# An antibody Fv against ribosomal protein mL53

The starting design is an antibody Fv modelled on large ribosomal subunit protein mL53, part of the mitochondrial ribosome, where it sits across a helix, neighbouring strands and a loop. Every structure and outcome here is computed, and none rests on a binding measurement.

Target: MASKVSVVLRPVKSILVRFCPFEPNVESTRKFLQSIYHKKIQATNTNCEVTVDVRHDGSEPVVDVTFADGDRLIMKGAHLTTGEMLTALASRCNAKDLKEEQKSKKKNP

Starting design: VH: QVQLVQSGAEVKKPGSSVKVSCKASGYLNTFDIISWVRQAPGQGLEWIGGIFVFRGTANYNAKFQGRVTITVDKSTTTAYMELSSLRSEDTAVYFCARLDLDYHGLAMDVWGQGTTVTVSS VL: DIQMTQSPSSLSASVGDRVTITCKASQSIGSYLAWYQQKPGKAPKFLIYAASNLYSGVPDRFSGSGSGTDFTLTISSLQPEDFATYFCQQYKRAPYTFGQGTKLEIK

Structure prediction before any mutation:
């Protein structure tokens, strides 16, 4: 059993998940969606909009994350495992949380 | 494990419609697909279309586009296939099948028992 | 659409025989191929996915091979319960398409 990747969506504004569920190359993207749709993960930011764009045109699976600070993370799921995508998202979220924590410490000496 | 139970046999006149149900009993992952496949007497298998249960979004074989509607009721875990403007060549056994995206790709690993639809004047 | 052509359309064999059924795709489907067994009056039974992976509970006398356009299903030692019609199916791209079937009869 693989370790769960812990994701806190606090710095995330929105997540777009686009894929063709009738195509075979979408397993990692579908599992990514299932993971972030989990009640525990969504509770970390109730304002994060998760949009699922179902296509039938053969387009490649894409996860497009927009952060509150305007930064973007675009992951092409055909070339990434679910764990890789969750780790990339978690790493970006953790870095942004740390930066905000450092700003708060400067403001409250 | 999921089991798919379909509605009973139908006898229809040309020009009418038929709606076949496919109820999933046991656990059904909403991120799976329910597909519909038919088999005319003495013939092979033909994919009609399927539905991604999570979004309720259907994908159709172009041969049936405009005559078929596939829907799902998530509260009862029941998929439906409705075929309109029936002709005698629509006489077939209609199957529903589950596509398990996690373990078997898009292969049809669980099948309903089939529903015989007979179209005769 | 991707056409799937099976051969032979029928064959007769004896219990204990080795049987090979072929399936050819009109364009490359990688390994996105499944095999099914169907007995009269019954729904198809899932046998093999990804060209060569045996579904749980399927006897190991069944095997699949191939990739791209050319695929085979082999039954290494035919049993009485194996007399049925066999279908291949591609799932590389919708509409998913099936071979015409191969009817395997007892000699």
């Amino acid at each position: 059993m693989a370790s769960k990747v812990s994701v806190v969506l606090r710095p995330v504004k929105s997540i777009l998940v686009r894929f063709c569920p009738f195509e075979p190359n979408v397993e990692s993207t579908r599992k990514f969606l299932q993971s972030i749709y989990h009640k525990k993960i969504q509770a970390t930011n109730t304002n994060c909009e998760v949009t699922v764009d179902v296509r039938h045109d053969g387009s490649e699976p894409v996860v497009d994350v927009t952060f509150a600070d305007g930064d973007r993370l675009i992951m092409k799921g055909a070339h990434l495992t679910t764990g890789e995508m969750l780790t990339a998202l978690a790493s970006r979220c953790n870095a942004k949380d740390l930066k905000e924590e450092q700003k708060s410490k400067k403001k409250n000496p | 494990q999921v089991q798919l139970v379909q509605s009973g046999a139908e006898v229809k006149k040309p020009g009418s419609s038929v709606k076949v149900s496919c109820k999933a009993s046991g656990y059904l992952n909403t991120f799976d697909i329910i597909s519909w496949v038919r088999q005319a007497p003495g013939q092979g298998l033909e994919w009609i279309g399927g539905i991604f249960v999570f979004r309720g979004t259907a994908n159709y074989n172009a041969k049936f586009q405009g005559r078929v509607t596939i829907t799902v009721d998530k509260s009862t875990t029941t998929a439906y296939m409705e075929l309109s403007s029936l002709r005698s060549e629509d006489t077939a056994v209609y199957f529903c099948a589950r596509l398990d995206l996690d373990y078997h790709g898009l292969a049809m690993d669980v099948w309903g028992q089939g529903t015989t639809v007979t179209v005769s004047s | 659409d991707i056409q799937m052509t099976q051969s032979p359309s029928s064959l007769s064999a004896s219990v204990g025989d080795r049987v090979t059924i072929t399936c050819k795709a009109s364009q490359s489907i990688g390994s996105y191929l499944a095999w099914y067994q169907q007995k009269p009056g019954k729904a198809p039974k899932f046998l093999i996915y990804a060209a060569s992976n045996l579904y749980s509970g399927v006897p190991d006398r069944f095997s699949g091979s191939g990739s791209g356009t050319d695929f085979t299903l082999t039954i290494s030692s035919l049993q009485p319960e194996d007399f049925a019609t066999y279908f291949c199916q591609q799932y590389k791209r919708a509409p998913y398409t099936f071979g015409q079937g191969t009817k395997l009869e007892i000699k």

HC and LC mark the binder's heavy and light chains, each numbered sequentially rather than by an antibody scheme.

Along the target helix, HC Phe31 lies against Arg30, Leu33 and Gln34, HC Leu101 against Arg30, and HC Asp102 against Lys31. HC Phe52, Phe54 and Arg55 cover a largely hydrophobic patch of target Phe19, Pro21, Tyr37, Val52 and Val54. In the loop, target Phe22 nestles among HC Ile33, Trp47, Asn59 and Leu106 and LC Tyr96, while target Pro24 meets LC Tyr32.

## Around target Pro21 and Phe22

The first variant, HC Ile33→Phe with HC Asn59→Leu, scores far below the start. Originally, HC Ile33 touches target Pro21 and Phe22, and HC Asn59 touches target Phe22 and His56. The variant cannot be placed reliably, so crowding around the target ring is only a possible explanation. The start remains the working design, the base for new variants until one outscores it.

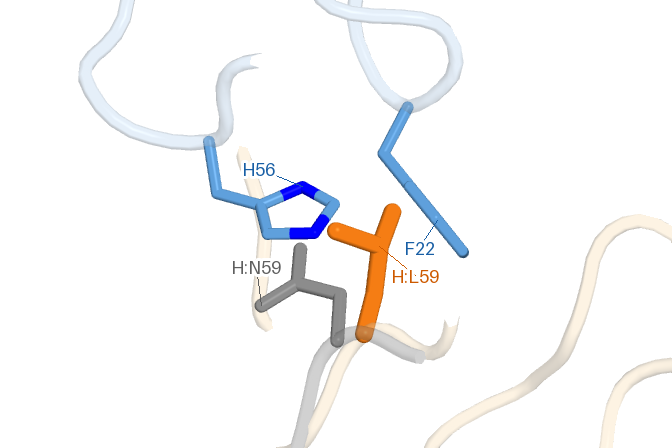
HC Asn59→Leu overlaid on the earlier pose near target Phe22 and His56, with the old side chain gray, the new one orange and target residues blue. Dashes in these pictures mark polar contacts in a single prediction; only those that persist from model to model count as bonds in the text.

Pairing HC Asn29→His with HC Ile33→Asn is predicted to weaken binding greatly. HC Asn29 only grazes target Gln34, whereas HC Ile33 offers a nonpolar surface to target Pro21 and Phe22. Making that surface polar seems the likelier cost, though no dependable pose emerges to confirm it.

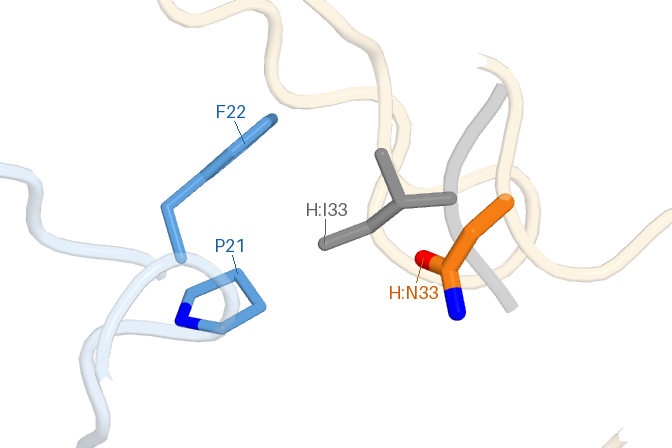
HC Ile33→Asn overlaid on the earlier pose, beside target Pro21 and Phe22.

With HC Phe52→Arg and HC Leu101→His, the Fv is much less likely to bind, by the model. It also sits differently. HC residue 52 leaves target Phe19, Pro21 and Val54 to rest against and hydrogen-bond with target Tyr37, while HC residue 101 moves from target Arg30 to the fringe of target Val52 and Val54. A charged side chain probably suits the original hydrophobic site poorly.

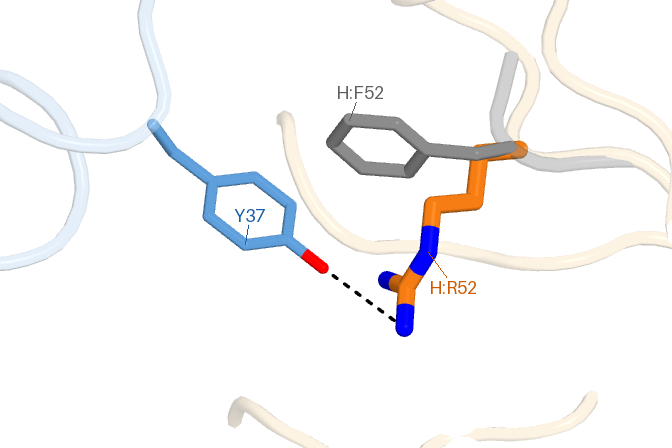
HC Phe52→Arg beside target Tyr37, with the old binder overlaid on the new pose.

HC Asn59→Leu together with HC Leu101→Glu scores far below the working design. The original residues touch target Phe22 and His56, and target Arg30, respectively. Glutamate might look like a natural partner for arginine, but there is no trustworthy pose to support a salt bridge, and either substitution could be responsible.

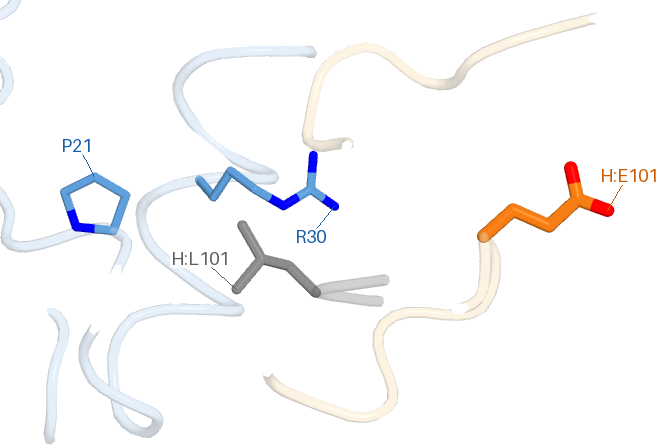
HC Leu101→Glu overlaid on the earlier pose, near target Pro21 and Arg30.

## The target's strands and adjoining helix

The variant carrying HC Arg55→Val and HC Ala58→Pro is predicted to bind more tightly and becomes the working design. Valine keeps arginine's contacts with target Val52 and Val54, proline retains the backbone hydrogen bond to target His56, and HC Phe54 now also reaches target Leu33. A compact nonpolar residue plausibly matches the target valines better, and proline may steady the backbone, but their contributions cannot be separated.

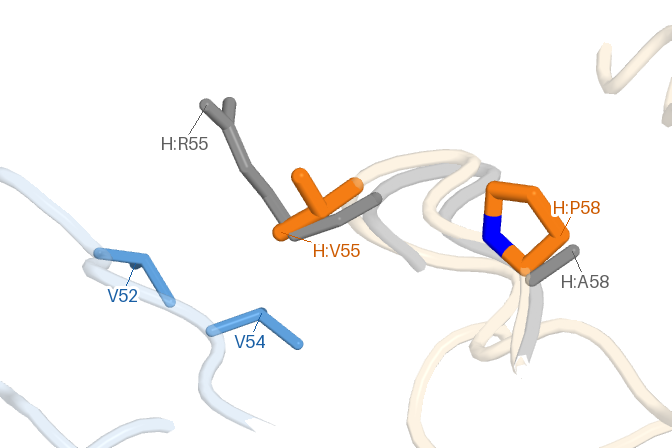
HC Arg55→Val and HC Ala58→Pro with target Val52 and Val54.

Combining HC Phe31→Tyr and HC Asn59→Met is expected to reduce affinity sharply. Beforehand, the phenylalanine lies on target Arg30, Leu33 and Gln34, and the asparagine on target Phe22 and His56. The added hydroxyl or the longer methionine may fit badly, but the variant's placement is too uncertain to tell.

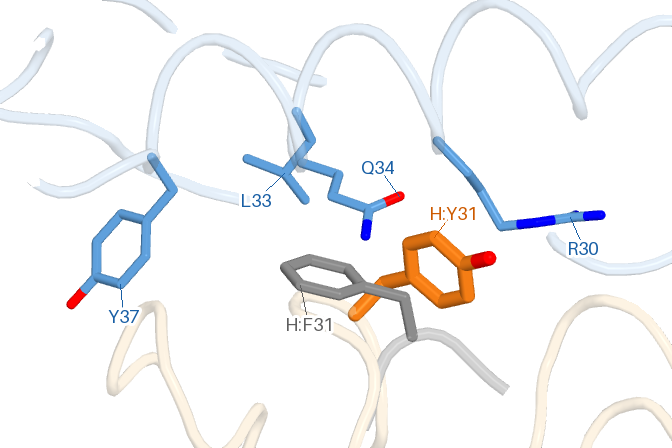
HC Phe31→Tyr with target Arg30, Leu33, Gln34 and Tyr37.

A variant with HC Asn29→Ser, Thr30→Ile, Thr57→Ser and Leu101→Ile scores about level with the working design and is not kept. HC residues 29 and 30 stay peripheral. HC Ser57 remains on target Val54 and adds a hydrogen bond to target His56, while HC Phe31 gains target Tyr37. HC Ile101 still touches target Arg30, but its backbone hydrogen bond to that arginine disappears, as does the salt bridge from HC Asp102. Gains and losses may cancel.

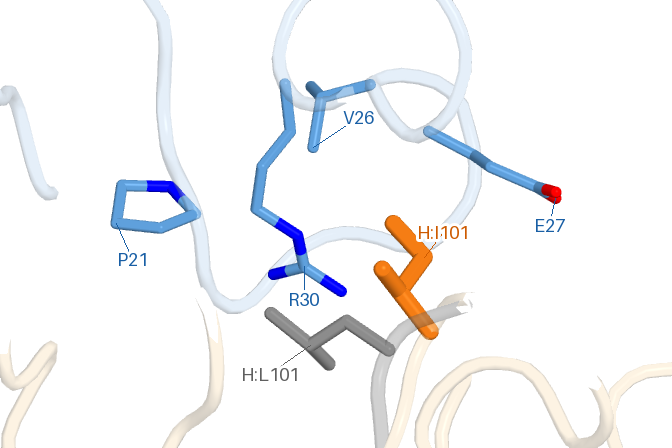
HC Leu101→Ile with target Pro21, Val26, Glu27 and Arg30.

HC Ile33→Val, Thr57→Tyr, Leu101→Tyr and Asp102→Gln together make binding far less likely, by the model. The replaced residues contact target Pro21, Phe22, Val54, Arg30 and Lys31, and no reliable pose results. Neutral glutamine cannot reproduce the salt bridge to target Arg30, and the tyrosines may be too bulky.

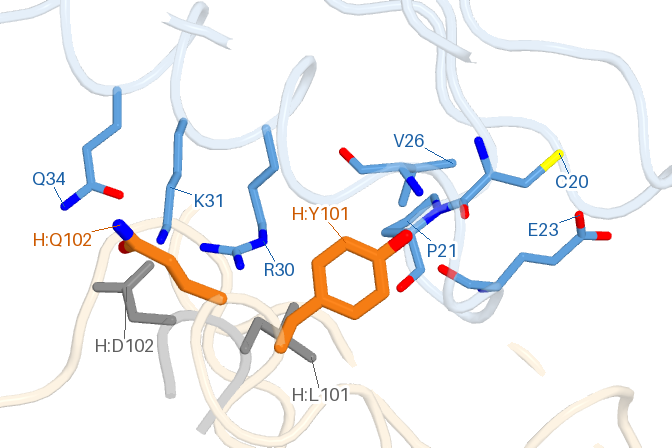
HC Leu101→Tyr and HC Asp102→Gln overlaid on the earlier pose, near target residues including Pro21, Arg30 and Lys31.

HC Thr57→Ala with HC His104→Tyr is expected to enhance affinity, and both substitutions carry forward. Alanine touches target Val54 as threonine does, HC residue 104 has no persistent target contact in either form, and HC Val55 loses its contact with target Val54. These contacts do not explain the gain.

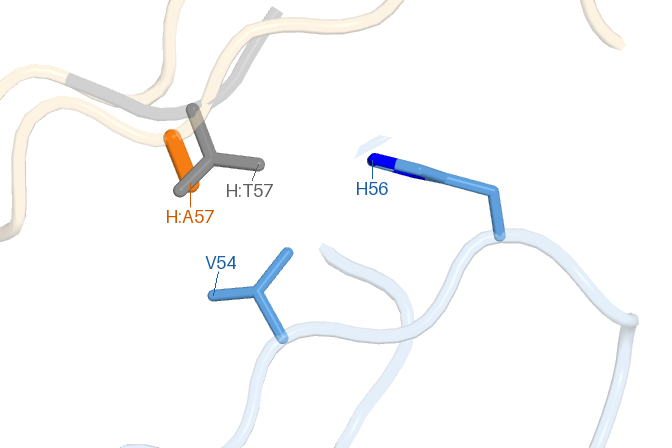
HC Thr57→Ala beside target Val54 and His56.

Introducing HC Phe31→Gln, Phe54→Tyr and Val55→Ile with LC Tyr32→Asp gives much weaker predicted binding. HC Gln31 hydrogen-bonds to the backbone of target Arg30 and keeps target Gln34, but gives up target Leu33. HC Tyr54 holds target Leu33 and Tyr37 while losing target Val52, which HC Ile55 still touches. LC Asp32 only skims target Pro24. The new hydrogen bond apparently cannot repay the lost nonpolar packing.

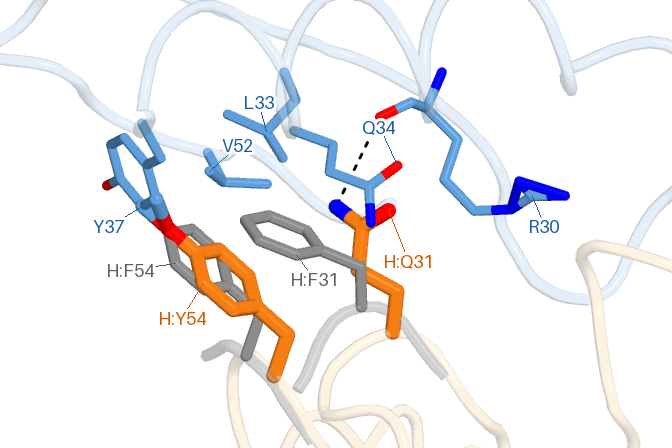
HC Phe31→Gln and HC Phe54→Tyr with target Arg30, Leu33, Gln34, Tyr37 and Val52.

The pair HC Ile51→Thr and HC Phe54→Val scores far below the working design. HC Ile51 is marginal to target Phe22, whereas HC Phe54 spans target Leu33, Tyr37 and Val52. Valine is probably too short to bridge helix and strand, although the variant has no settled pose to inspect.

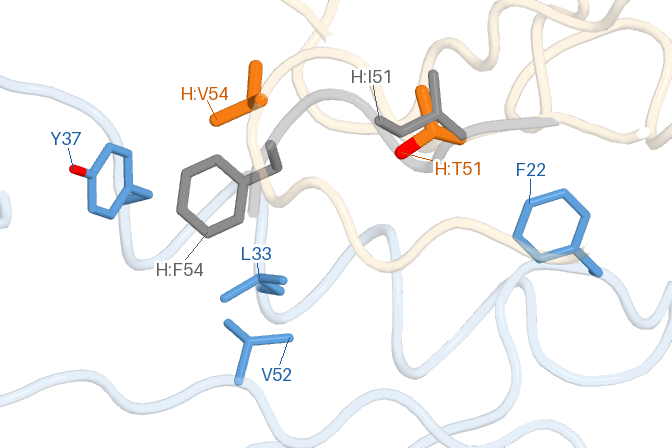
HC Phe54→Val and HC Ile51→Thr overlaid on the earlier pose, with target Phe22, Leu33, Tyr37 and Val52.

## The rim, CDR-H3 and the light chain

With HC Thr30→Ile, Leu99→His and Tyr103→Glu plus LC Asn53→Ser, the Fv scores above the working design, and all four substitutions are kept. HC Ile30 now brushes target Tyr37, while the other positions have no lasting target contact before or after. The contacts leave the gain largely unexplained, and HC Thr30→Ile also appears in the earlier variant that scores level.

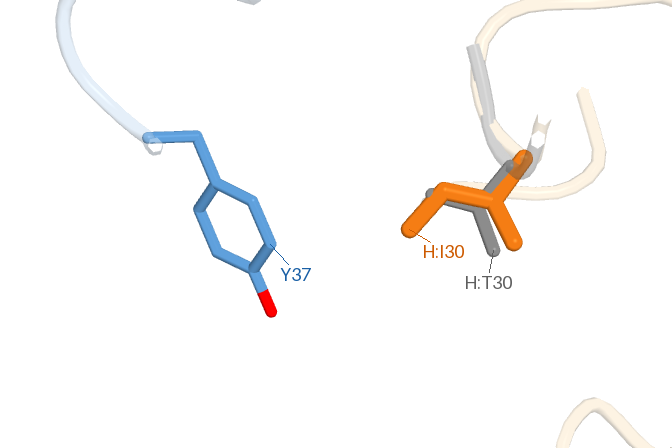
HC Thr30→Ile beside target Tyr37.

HC Leu101→Lys plus LC Tyr91→Val is expected to reduce affinity. Lysine loses leucine's backbone hydrogen bond to target Arg30 and scarcely touches it, perhaps because like charges repel. LC residue 91 loses a glancing contact with target Pro24. A new hydrogen bond from HC Asn29 to target Gln34 appears, and HC Phe31 and Asp102 reach target Arg30 and Glu27 respectively, but these seem not to compensate.

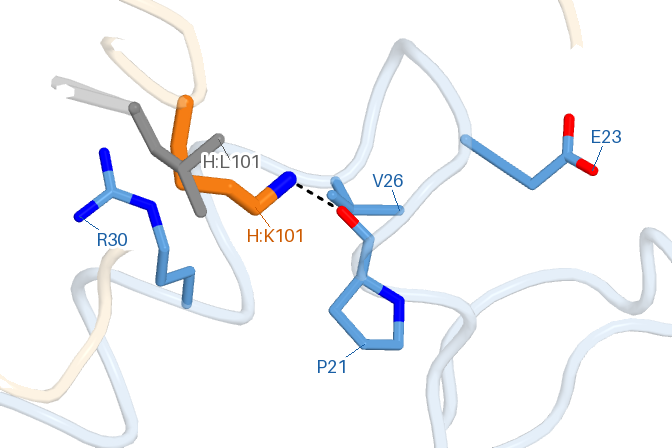
HC Leu101→Lys with target Pro21, Glu23, Val26 and Arg30.

The variant with HC Leu101→Asp and LC Tyr96→Ala is predicted to bind far more weakly. Both positions disengage: HC residue 101 from target Arg30, and LC residue 96 from target Phe22, where tyrosine provides packing and a hydrogen bond to the backbone. LC Tyr32 also loses the hydrogen bond it makes to target Asn25 in the working design. Loosening helix and loop together probably accounts for the large drop.

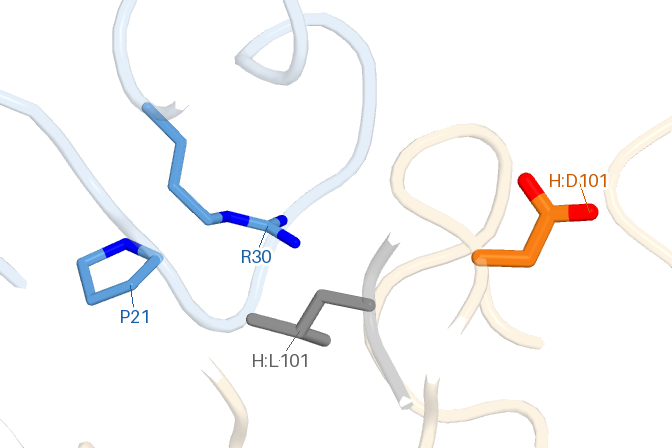
HC Leu101→Asp near target Pro21 and Arg30.

HC Ala57→Thr, Asn59→Ile and Leu101→Gln with LC Tyr32→Val leave the Fv much less likely to bind, by the model. The altered HC positions keep their partners, including the backbone hydrogen bond to target Arg30. However, LC Val32 hardly reaches target Pro24 and loses the bond to target Asn25. Target Phe22 trades contact with HC Trp47 for HC Phe52, and HC Val55 regains target Val54. A disturbed fit around the target loop is a plausible cause.

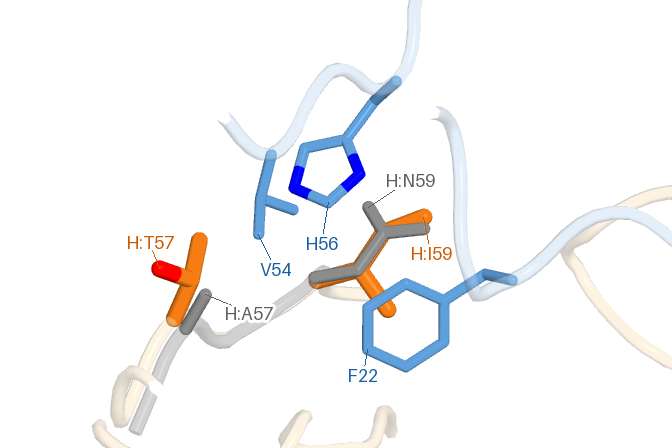
HC Asn59→Ile and HC Ala57→Thr with target Phe22, Val54 and His56.

## CDR-H1 on the target helix

Substituting HC Phe31→Gln and HC Leu106→Met weakens predicted binding. Glutamine touches target Arg30 and Gln34 but misses target Leu33 and Tyr37, which the phenyl ring covers in the working design. Methionine keeps target Phe22 while losing target Glu23 and Pro24. Each replacement seems to cover its patch less fully.

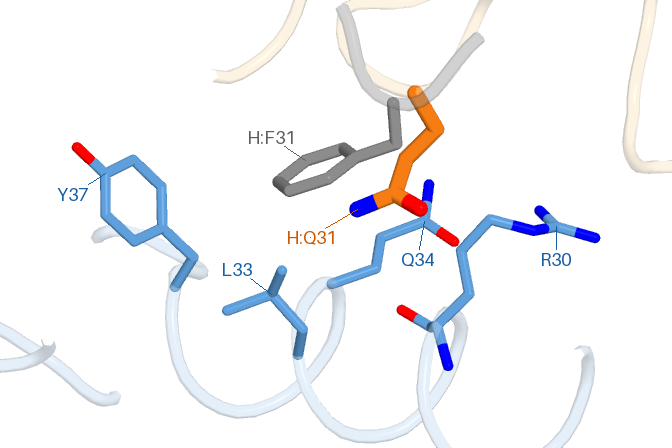
HC Phe31→Gln with target Arg30, Leu33, Gln34 and Tyr37.

HC Phe31→Ile alongside LC Tyr32→Leu scores below the working design. Isoleucine shifts contacts just as glutamine does, suggesting that hydrophobicity cannot replace the ring's reach. LC Leu32 stays on target Pro24 but has no hydroxyl for target Asn25, and LC Tyr96 loses its packing against target Phe22.

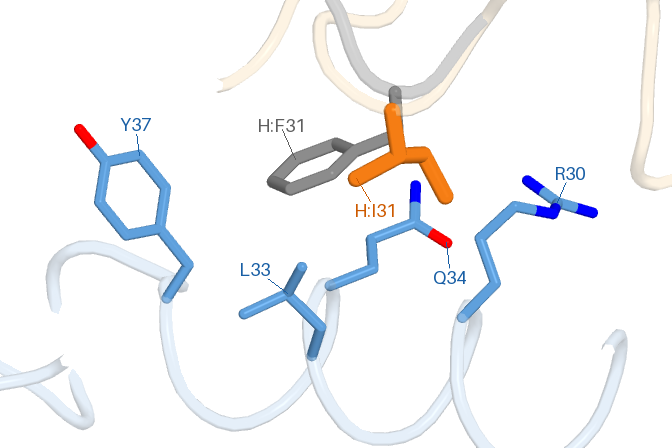
HC Phe31→Ile with target Arg30, Leu33, Gln34 and Tyr37.

The combination of HC Phe31→Leu, Gly50→Trp and Phe52→Met with LC Tyr91→Met is expected to reduce affinity greatly. It removes the rings lying on the target helix and on target Phe19, Pro21 and Val54, plus one grazing target Pro24. Tryptophan may also crowd target Phe22, which the glycine just touches. Without a credible pose, these explanations remain tentative.

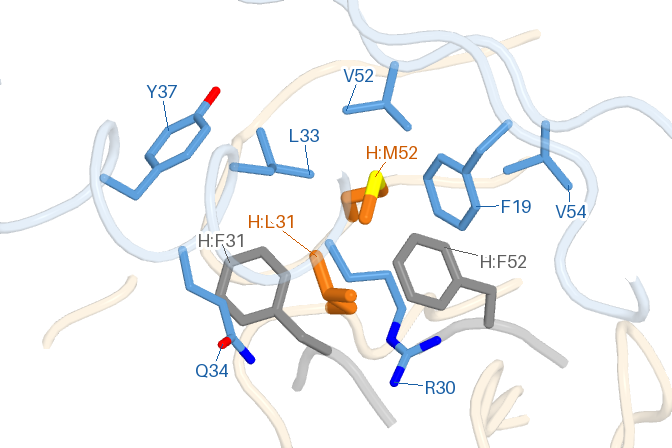
HC Phe31→Leu and HC Phe52→Met with target residues including Phe19, Leu33, Gln34, Tyr37 and Val54.

## The whole interface

The best design carries HC Thr30→Ile, Arg55→Val, Thr57→Ala, Ala58→Pro, Leu99→His, Tyr103→Glu and His104→Tyr, plus LC Asn53→Ser. It scores far above the start, and its interface is predicted with confidence.

Final design: VH: QVQLVQSGAEVKKPGSSVKVSCKASGYLNIFDIISWVRQAPGQGLEWIGGIFVFVGAPNYNAKFQGRVTITVDKSTTTAYMELSSLRSEDTAVYFCARHDLDEYGLAMDVWGQGTTVTVSS VL: DIQMTQSPSSLSASVGDRVTITCKASQSIGSYLAWYQQKPGKAPKFLIYAASSLYSGVPDRFSGSGSGTDFTLTISSLQPEDFATYFCQQYKRAPYTFGQGTKLEIK

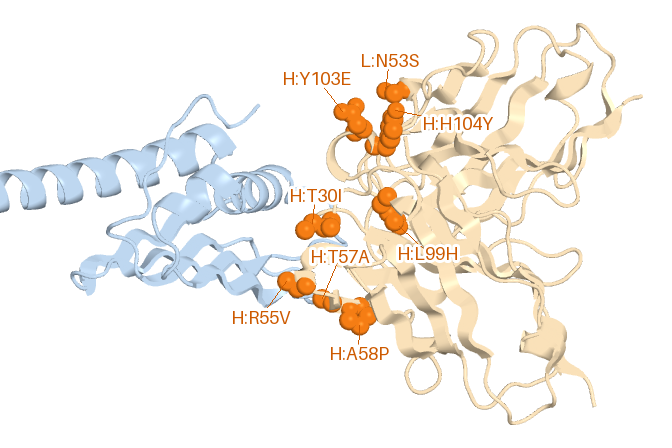
The final complex, with the target pale blue, the binder pale orange and side chains that differ from the start as orange spheres.

The predictions favor phenylalanines at HC 31, 52 and 54 to cover the target's helix and strands. Around target Phe22, they favor the existing arrangement of nonpolar HC Ile33, Trp47 and Leu106, small polar HC Asn59, and LC Tyr96. That tyrosine and LC Tyr32 each offer the target loop both a ring and a hydrogen bond. At target Arg30, the preferred pairing is aliphatic HC Leu101 beside acidic HC Asp102.

Predicted gains come with compact residues at HC 55, 57 and 58 and with changes outside the main contacts. The predictions argue against removing the contacting rings, placing charge at HC 52 or 101, adding bulk around target Phe22, or making HC 59 hydrophobic. Because every variant combines substitutions, these patterns are firmer than the verdict on any single residue.